Tuning a minibinder against TsaE

The target is the tRNA threonylcarbamoyladenosine biosynthesis protein TsaE from Pseudomonadota.

Target sequence: MRLAVNSPEEMEAFAGSCAQSLPAGFNLYLQGELGAGKTTFVRGVLRGLGYRGIVKSPTYTLVEYYRIADRDIYHLDLYRLAAATELDDIGCRDYFDGLAVCLVEWPERGRGCLPEPDLLIDIAINRSRRDLDCRARTAAGEKYLQRLSASYPDPVYS

Starting binder sequence: GISREEARKEIEELTEYFEAQLEDQFRYFIRELAEKLKTGSPKEVRDFVKEWADFFKEMFKNFLRLLLDVIKKALQ

The predicted pose of the binder on its target:
Amino acid sequence: MRLAVNSPEEMEAFAGSCAQSLPAGFNLYLQGELGAGKTTFVRGVLRGLGYRGIVKSPTYTLVEYYRIADRDIYHLDLYRLAAATELDDIGCRDYFDGLAVCLVEWPERGRGCLPEPDLLIDIAINRSRRDLDCRARTAAGEKYLQRLSASYPDPVYS
Amino acid sequence: GISREEARKEIEELTEYFEAQLEDQFRYFIRELAEKLKTGSPKEVRDFVKEWADFFKEMFKNFLRLLLDVIKKALQ
Repeated sequence: MRLAVNSPEEMEAFAGSCAQSLPAGFNLYLQGELGAGKTTFVRGVLRGLGYRGIVKSPTYTLVEYYRIADRDIYHLDLYRLAAATELDDIGCRDYFDGLAVCLVEWPERGRGCLPEPDLLIDIAINRSRRDLDCRARTAAGEKYLQRLSASYPDPVYS
Repeated sequence: GISREEARKEIEELTEYFEAQLEDQFRYFIRELAEKLKTGSPKEVRDFVKEWADFFKEMFKNFLRLLLDVIKKALQ
């Protein structure tokens, strides 16, 4: 599934749509350069699930936890990860428990120590536009992406 | 310990990361403040600004802590 967004507000709106059908235990990974909108997307998801507080970047702790209604959400940002094995040191594997949703920025920094995502979103910068390439990596991801595509049937090409 | 060249490079990456995060958070704050000014009571607006001010202070403190950690590693 490919689409374009032309503003942070559109990114947040798309992320809000992504939030509406997130299964339990779903792993969503975000790749893209600095400024691509990964944290903007995470904010959109969390707000779409009902979170109304400030969405913090986990720049120091590597992880932020949210309890929203009956859902556990972990937001990881691996930009500062020194080595992928550091994930084991902080007990990161416990977050990927098949129940919690995990939203991971900079997953490439954790290669070899992260599970496969259910969905991988690549965000490319094109001036003010952001081009999103959403790819499923599991059966759960495929099922989810089919539902999401039905709600967003108009891919944008540039 | 790390070399001074490694520290310089890490500081550059930290700064770029911090700037990108700050830009995103500040843009969002300004947009939300504009909405609060339309619909909020004076107390609600003041409380909103104070909450965000505290968040930005903590964000800067965390950035400085990370810089100090890199500097300490380079001076070992």

All structures and binding effects here are computed, not measured.

Is predicted binding worse or better with Y17V/Q25M/R31M? Much worse, and no reliable complex emerges. In the starting binder, Tyr17 lies against the target's Leu34, Thr59 and Tyr79 and hydrogen-bonds to Ser57 and Asp77. Binder Gln25 bonds to target Arg43 and the Val55 backbone, while binder Arg31 forms salt bridges with target Glu9 and Glu12. Hydrophobic replacements cannot supply these polar links, which may explain the loss. The starting design remains the parent, the best so far.

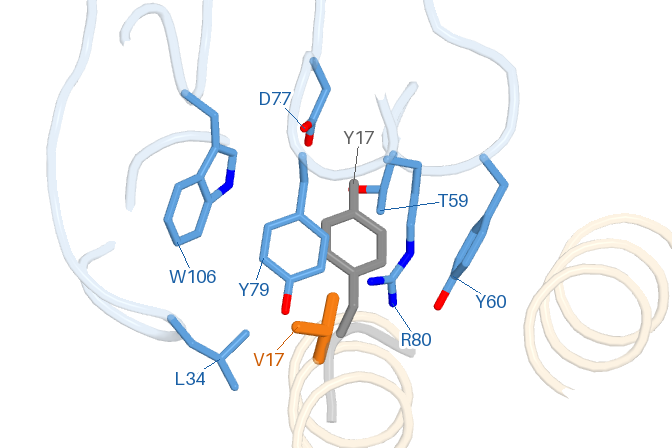
Y17V near target Leu34, Thr59, Asp77 and Tyr79, with the old side chain gray, the new one orange and target residues blue. In every panel, a dashed line is a polar contact in that particular model; a bond that most other predictions lack is treated as absent in the text.

Does R27H/R31K/E51Y push the modelled affinity up or down? Sharply down, again without a trustworthy pose. The parent's Arg27 rests on target Pro8, and its Glu51 on target Ile54. Lysine keeps the positive charge at binder position 31, so charge there is not enough to rescue this combination. The swaps are dropped.

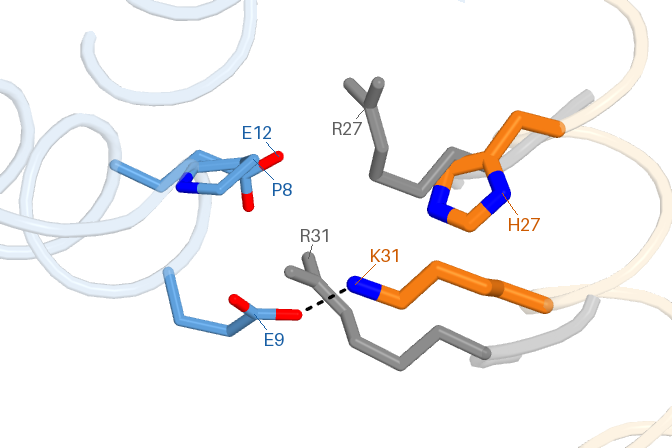
R31K and R27H near target Pro8, Glu9 and Glu12.

Is the target predicted to be bound less tightly after E13N/R27E/E51L? Yes, far less tightly. The parent's Glu13 touches target Tyr79 through a backbone hydrogen bond, and the other swaps alter the side chains facing target Pro8 and Ile54. With no dependable placement for the variant, the cause is unclear, and the parent stays.

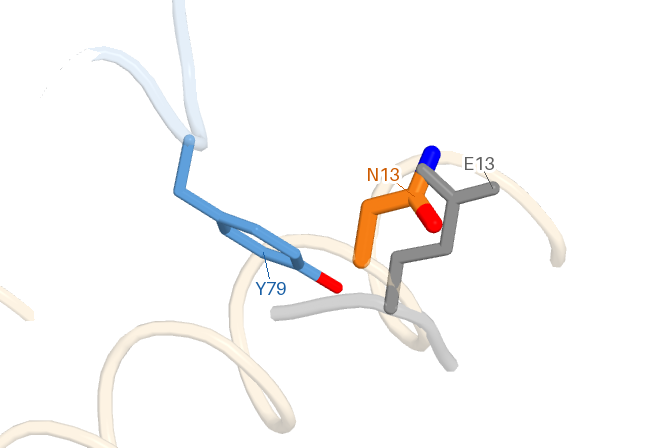
E13N near target Tyr79, with the variant laid onto the parent's pose.

Does predicted binding get worse or better with Y17F/R31L/L66Y? Far worse, with no credible docked structure. Phenylalanine keeps the ring at binder position 17 but lacks the hydroxyl for bonding to target Ser57 and Asp77. Leucine cannot pair with target Glu9 and Glu12, and Tyr66 replaces a smaller binder residue against target Tyr60. The missing polar groups are plausible culprits, and nothing is kept.

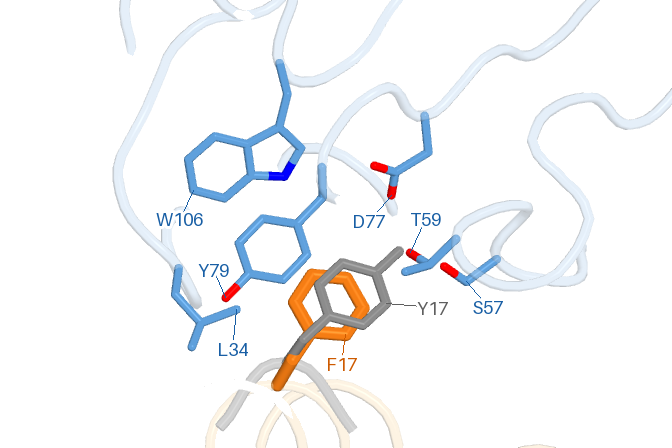
Y17F near target Ser57, Asp77, Tyr79 and Trp106.

Would you expect R27H/Y28F/F55M to move affinity up or down? Neither direction, the prediction suggests. Binder Phe28 gives up tyrosine's hydrogen bond to target Arg47 but still lies against Glu12 and Arg43, and now Arg47 too. Met55 covers target Ile54 and Lys56 as phenylalanine did, while His27 lets go of target Pro8. The hydroxyl at 28 looks dispensable, though new salt bridges from binder Glu32 and Glu58 may compensate. The parent is unchanged.

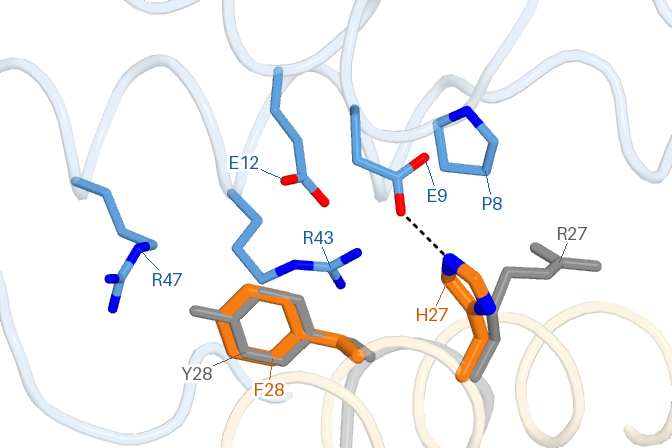
Y28F and R27H near target Pro8, Glu12, Arg43 and Arg47.

Will the modelled binder hold the target less tightly after E13D/L14M/L66F? No, more tightly. Binder Leu14 had no steady contact, whereas the longer, flexible methionine reaches target Thr59, Tyr60, Tyr79 and Arg80. Asp13 preserves the backbone bond to target Tyr79, and Phe66 takes over leucine's contact with target Tyr60. Filling the space at 14 is the likeliest benefit, though it is not tested alone. This design becomes the parent.

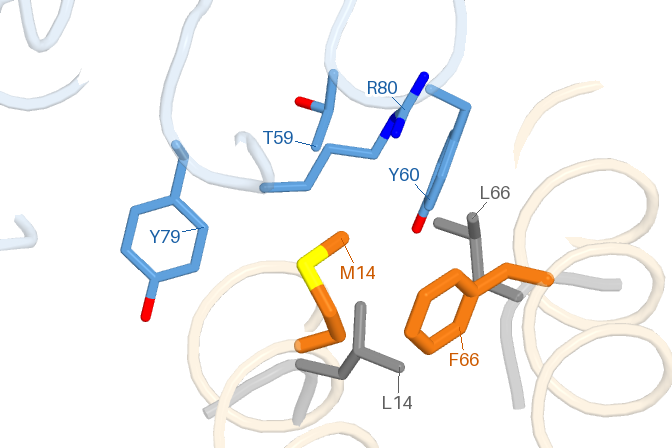
L14M and L66F near target Thr59, Tyr60, Tyr79 and Arg80.

Is computed binding worse or better with Y17K/R27D/N62D? Better. Binder Lys17 loses tyrosine's contacts with target Trp106, but its carbon chain still runs along Leu34, Thr59 and Tyr79, and a salt bridge replaces the hydrogen bond to Asp77. A greasy stem with a positive tip seems well suited to this site. Binder Asp27 only grazes target Pro8, and Asp62 sits on target Tyr60 as asparagine did. All three swaps enter the new parent.

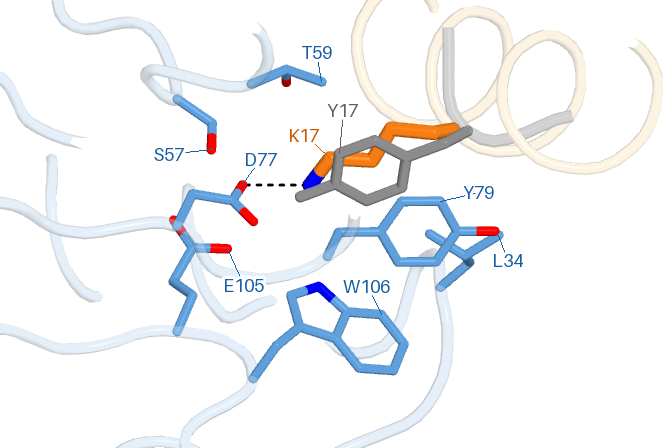
Y17K near target Leu34, Thr59, Asp77, Tyr79 and Trp106.

Which way does K17N/D24N/E51Q push predicted affinity? Down, by a lot. The shorter binder Asn17 bonds to target Thr59 and no longer engages Asp77. Asn24 keeps aspartate's bond to target Thr40, but its salt bridge to Arg43 becomes a neutral hydrogen bond. Gln51 stays on target Ile54. The lost charge pairs probably matter, and the parent stands.

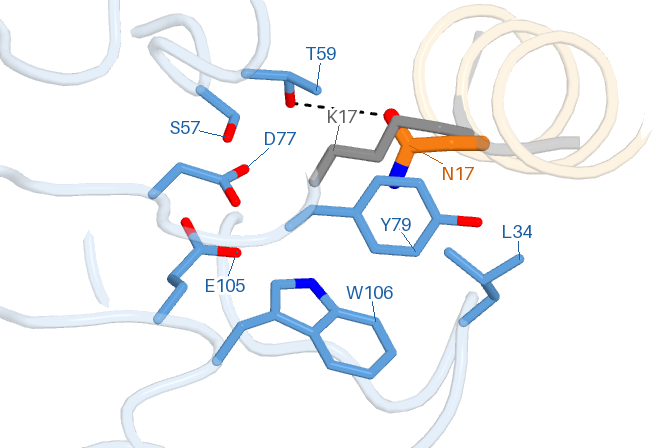
K17N near target Leu34, Thr59, Asp77 and Tyr79.

Is a looser hold on the target predicted after Y28M/E51K? Yes, much looser. Binder Met28 touches only target Arg43, giving up tyrosine's contacts with Glu12 and Arg47, and binder Gln25 loses its bond to Arg43. Lys51 still meets target Ile54, but reverses a charge facing a fairly basic part of the target. Either swap could be responsible, and both are discarded.

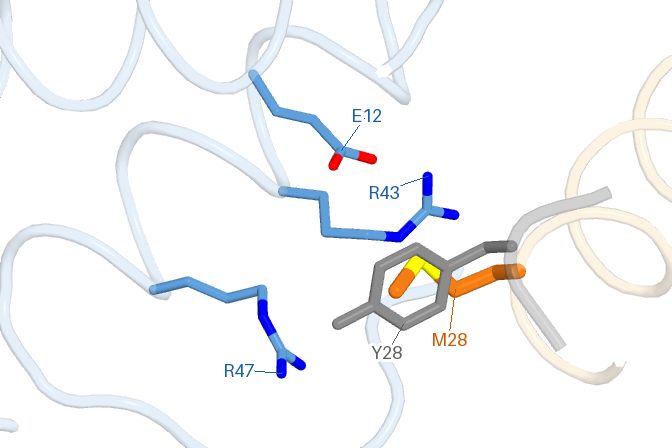
Y28M near target Glu12, Arg43 and Arg47.

Does Y28Q/F55M make modelled binding worse or better? Worse. Binder Gln28 also keeps only the contact with target Arg43, while Met55 maintains those with target Ile54 and Lys56. F55M appeared earlier in a neutral round, so suspicion falls on position 28, where a broad aromatic ring seems to span the target's charged side chains best. The parent is retained.

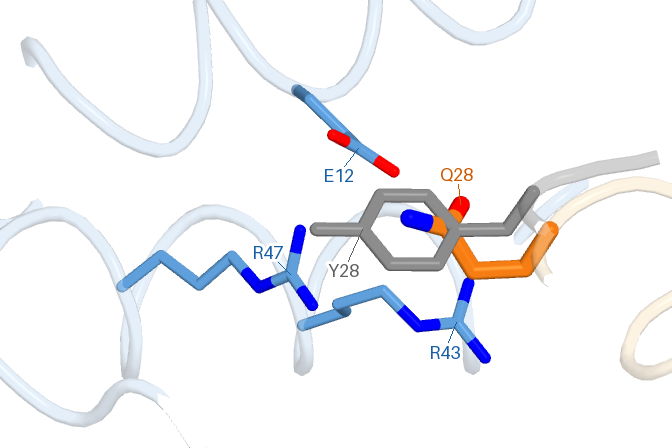
Y28Q near target Glu12, Arg43 and Arg47.

Do you think Q25Y/Y28S/E51I raises or lowers affinity? The prediction is that it lowers it. Binder Tyr25 trades glutamine's bonds to target Arg43 and Val55 for contact with Lys56 and a bond to the Ser57 backbone. The small Ser28 hardly reaches target Arg43 or Arg47, and Ile51 stays against target Ile54. The result fits a need for the ring at 28 without proving it. None of these swaps is kept.

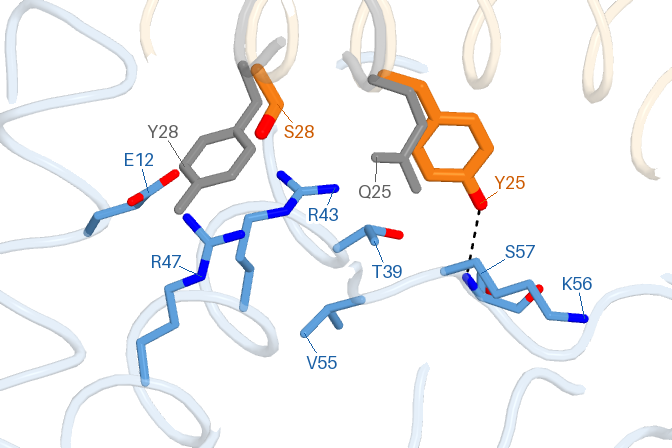
Q25Y and Y28S near target Arg43, Arg47, Val55, Lys56 and Ser57.

Will the target be bound less tightly after D13E/Q21R/R31H? Yes, much less tightly in the model. Binder Arg21 goes from glutamine's glancing contacts to hydrogen bonds with target Thr39, Ser57 and Thr59 and salt bridges with Asp77 and Glu105. Glu13 keeps the backbone bond to target Tyr79. His31, however, loses the bridges to target Glu9 and Glu12. That loss may outweigh the gains, or Arg21 may compete with binder Lys17 for target Asp77. The parent stays.

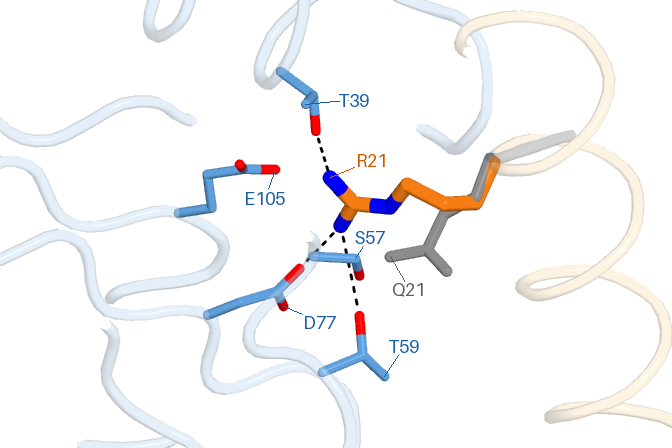
Q21R near target Thr39, Ser57, Thr59, Asp77 and Glu105.

Is predicted binding worse or better with E16F/K17Y? Worse. The restored binder Tyr17 regains its hydrogen bonds to target Asp77 and Trp106 at the cost of the salt bridge. Position 16 merely brushes target Leu34 with either side chain. This supports lysine over tyrosine at 17, although a poorly buried Phe16 could also contribute. The parent keeps its lysine.

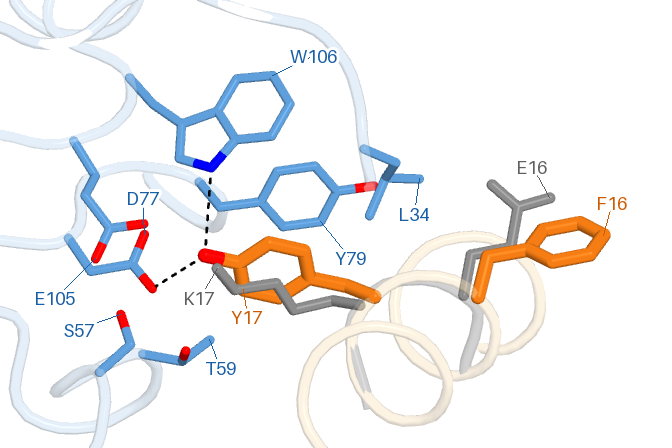
K17Y and E16F near target Leu34, Thr59, Asp77, Tyr79 and Trp106.

Does E16A/D62I send computed affinity up or down? Neither, it seems. Binder Ala16 is as marginal to target Leu34 as glutamate was, and Ile62 leans on target Tyr60 just as aspartate did. Neither acidic group appears essential, and the parent is left as it is.

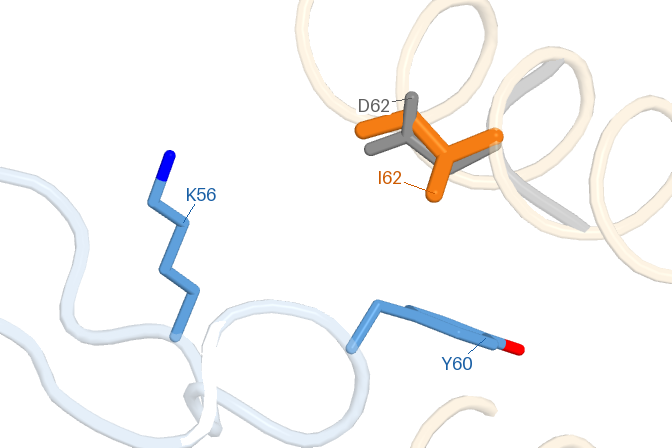
D62I near target Lys56 and Tyr60.

Is the binder expected to grip less tightly after F63H/F66Y? No, more tightly. Binder Phe63 scarcely met target Tyr60, but histidine both presses against it and hydrogen-bonds to it. Tyr66 keeps phenylalanine's contact with target Tyr60 and extends to Arg80. Rings bearing polar groups seem to suit this patch of loops, though the credit cannot be divided. Both swaps pass into the new parent.

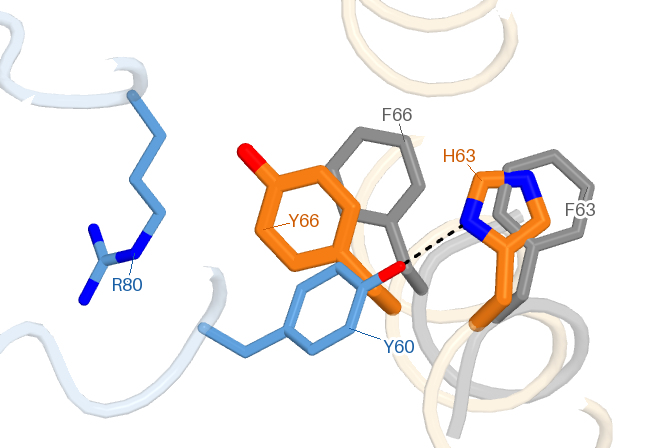
F66Y and F63H near target Tyr60 and Arg80.

Is modelled binding worse or better with M14F/Q25Y/D62F? Far worse, and the binder finds no convincing position. A rigid ring may not fit where binder Met14 nestles among target Tyr60, Tyr79 and Arg80, especially with Phe62 adding bulk by that same Tyr60. Tyr25 also replaces the glutamine that bonds to target Arg43 and Val55. Crowding is only a guess, and the swaps are dropped.

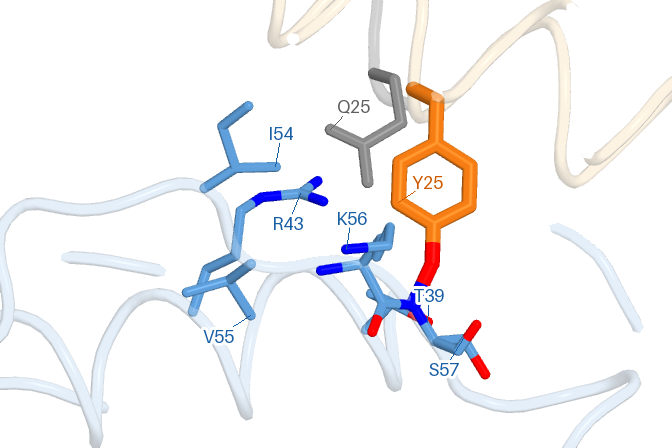
Q25Y near target Arg43, Val55, Lys56 and Ser57.

Where does E51Y/D62T/H63I take predicted affinity, up or down? Steeply down. Binder Tyr51 still contacts target Ile54, and Thr62 and Ile63 still contact target Tyr60, but isoleucine cannot make histidine's hydrogen bond. That may be part of the cost. Every variant replacing binder Glu51 also fares worse, always alongside other swaps and for no reason its contacts reveal. The parent holds.

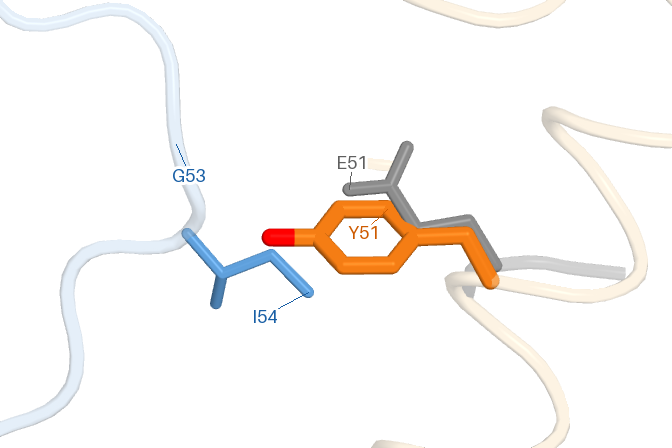
E51Y near target Gly53 and Ile54.

Is the target predicted to be held less tightly after F18T/D24V? Yes, less tightly. Binder Thr18 gains a hydrogen bond to target Tyr60, which phenylalanine only skimmed, while binder His63 stops resting against that ring. Val24 forfeits aspartate's bond to target Thr40 and its salt bridge with Arg43. As with D24N, removing the negative charge is a likely cost, and the parent is kept.

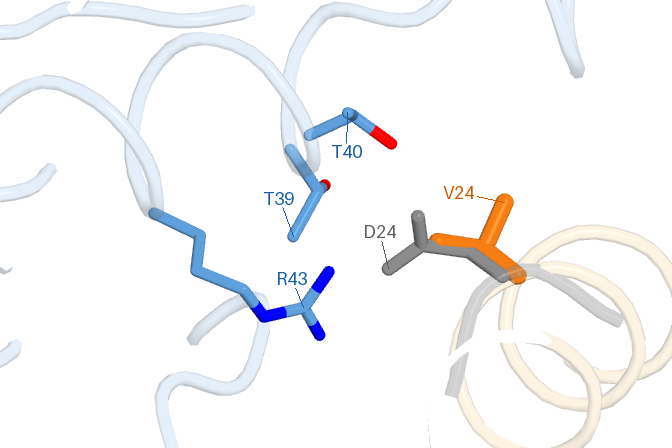
D24V near target Thr39, Thr40 and Arg43.

The best design overall is the parent formed by F63H/F66Y. It differs from the start by E13D/L14M/Y17K/R27D/N62D/F63H/L66Y and is predicted to bind far better, with a confidently modelled interface.

Final binder sequence: GISREEARKEIEDMTEKFEAQLEDQFDYFIRELAEKLKTGSPKEVRDFVKEWADFFKEMFKDHLRYLLDVIKKALQ

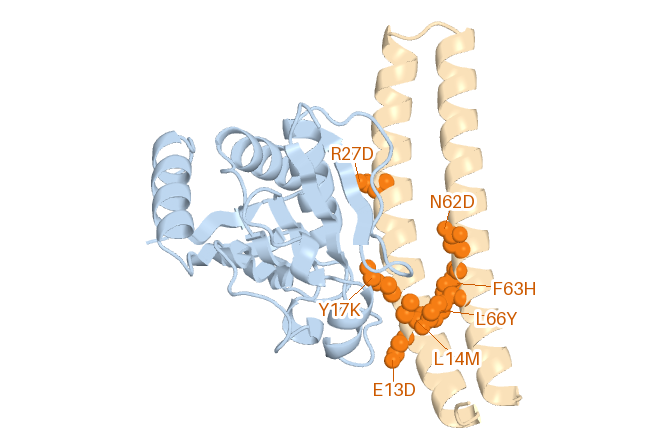
The final complex, with the target pale blue, the binder pale orange and side chains that differ from the start as orange spheres.

The predictions favor a first binder helix that matches the target's charges: Lys17 reaching target Asp77, Asp24 meeting target Thr40 and Arg43, and Arg31 pairing with target Glu9 and Glu12. Between them, they favor Gln25 bonding to target Arg43 and the Val55 backbone, and an aromatic ring at 28 lying across target Glu12 and Arg43.

Around target Tyr60 and Arg80, they favor a flexible methionine at binder position 14, with the polar rings His63 and Tyr66 on the second helix. Binder Glu51, Trp52 and Phe55 cover target Ile54, and the glutamate is safest left alone. Positions 16, 27 and 62 appear more forgiving.

Since every round combines swaps, these preferences are inferences. The predictions argue against losing the link to target Asp77, neutralizing binder Asp24, replacing Arg31, removing the ring at 28, or adding large rings at 14, 25 and 62 together.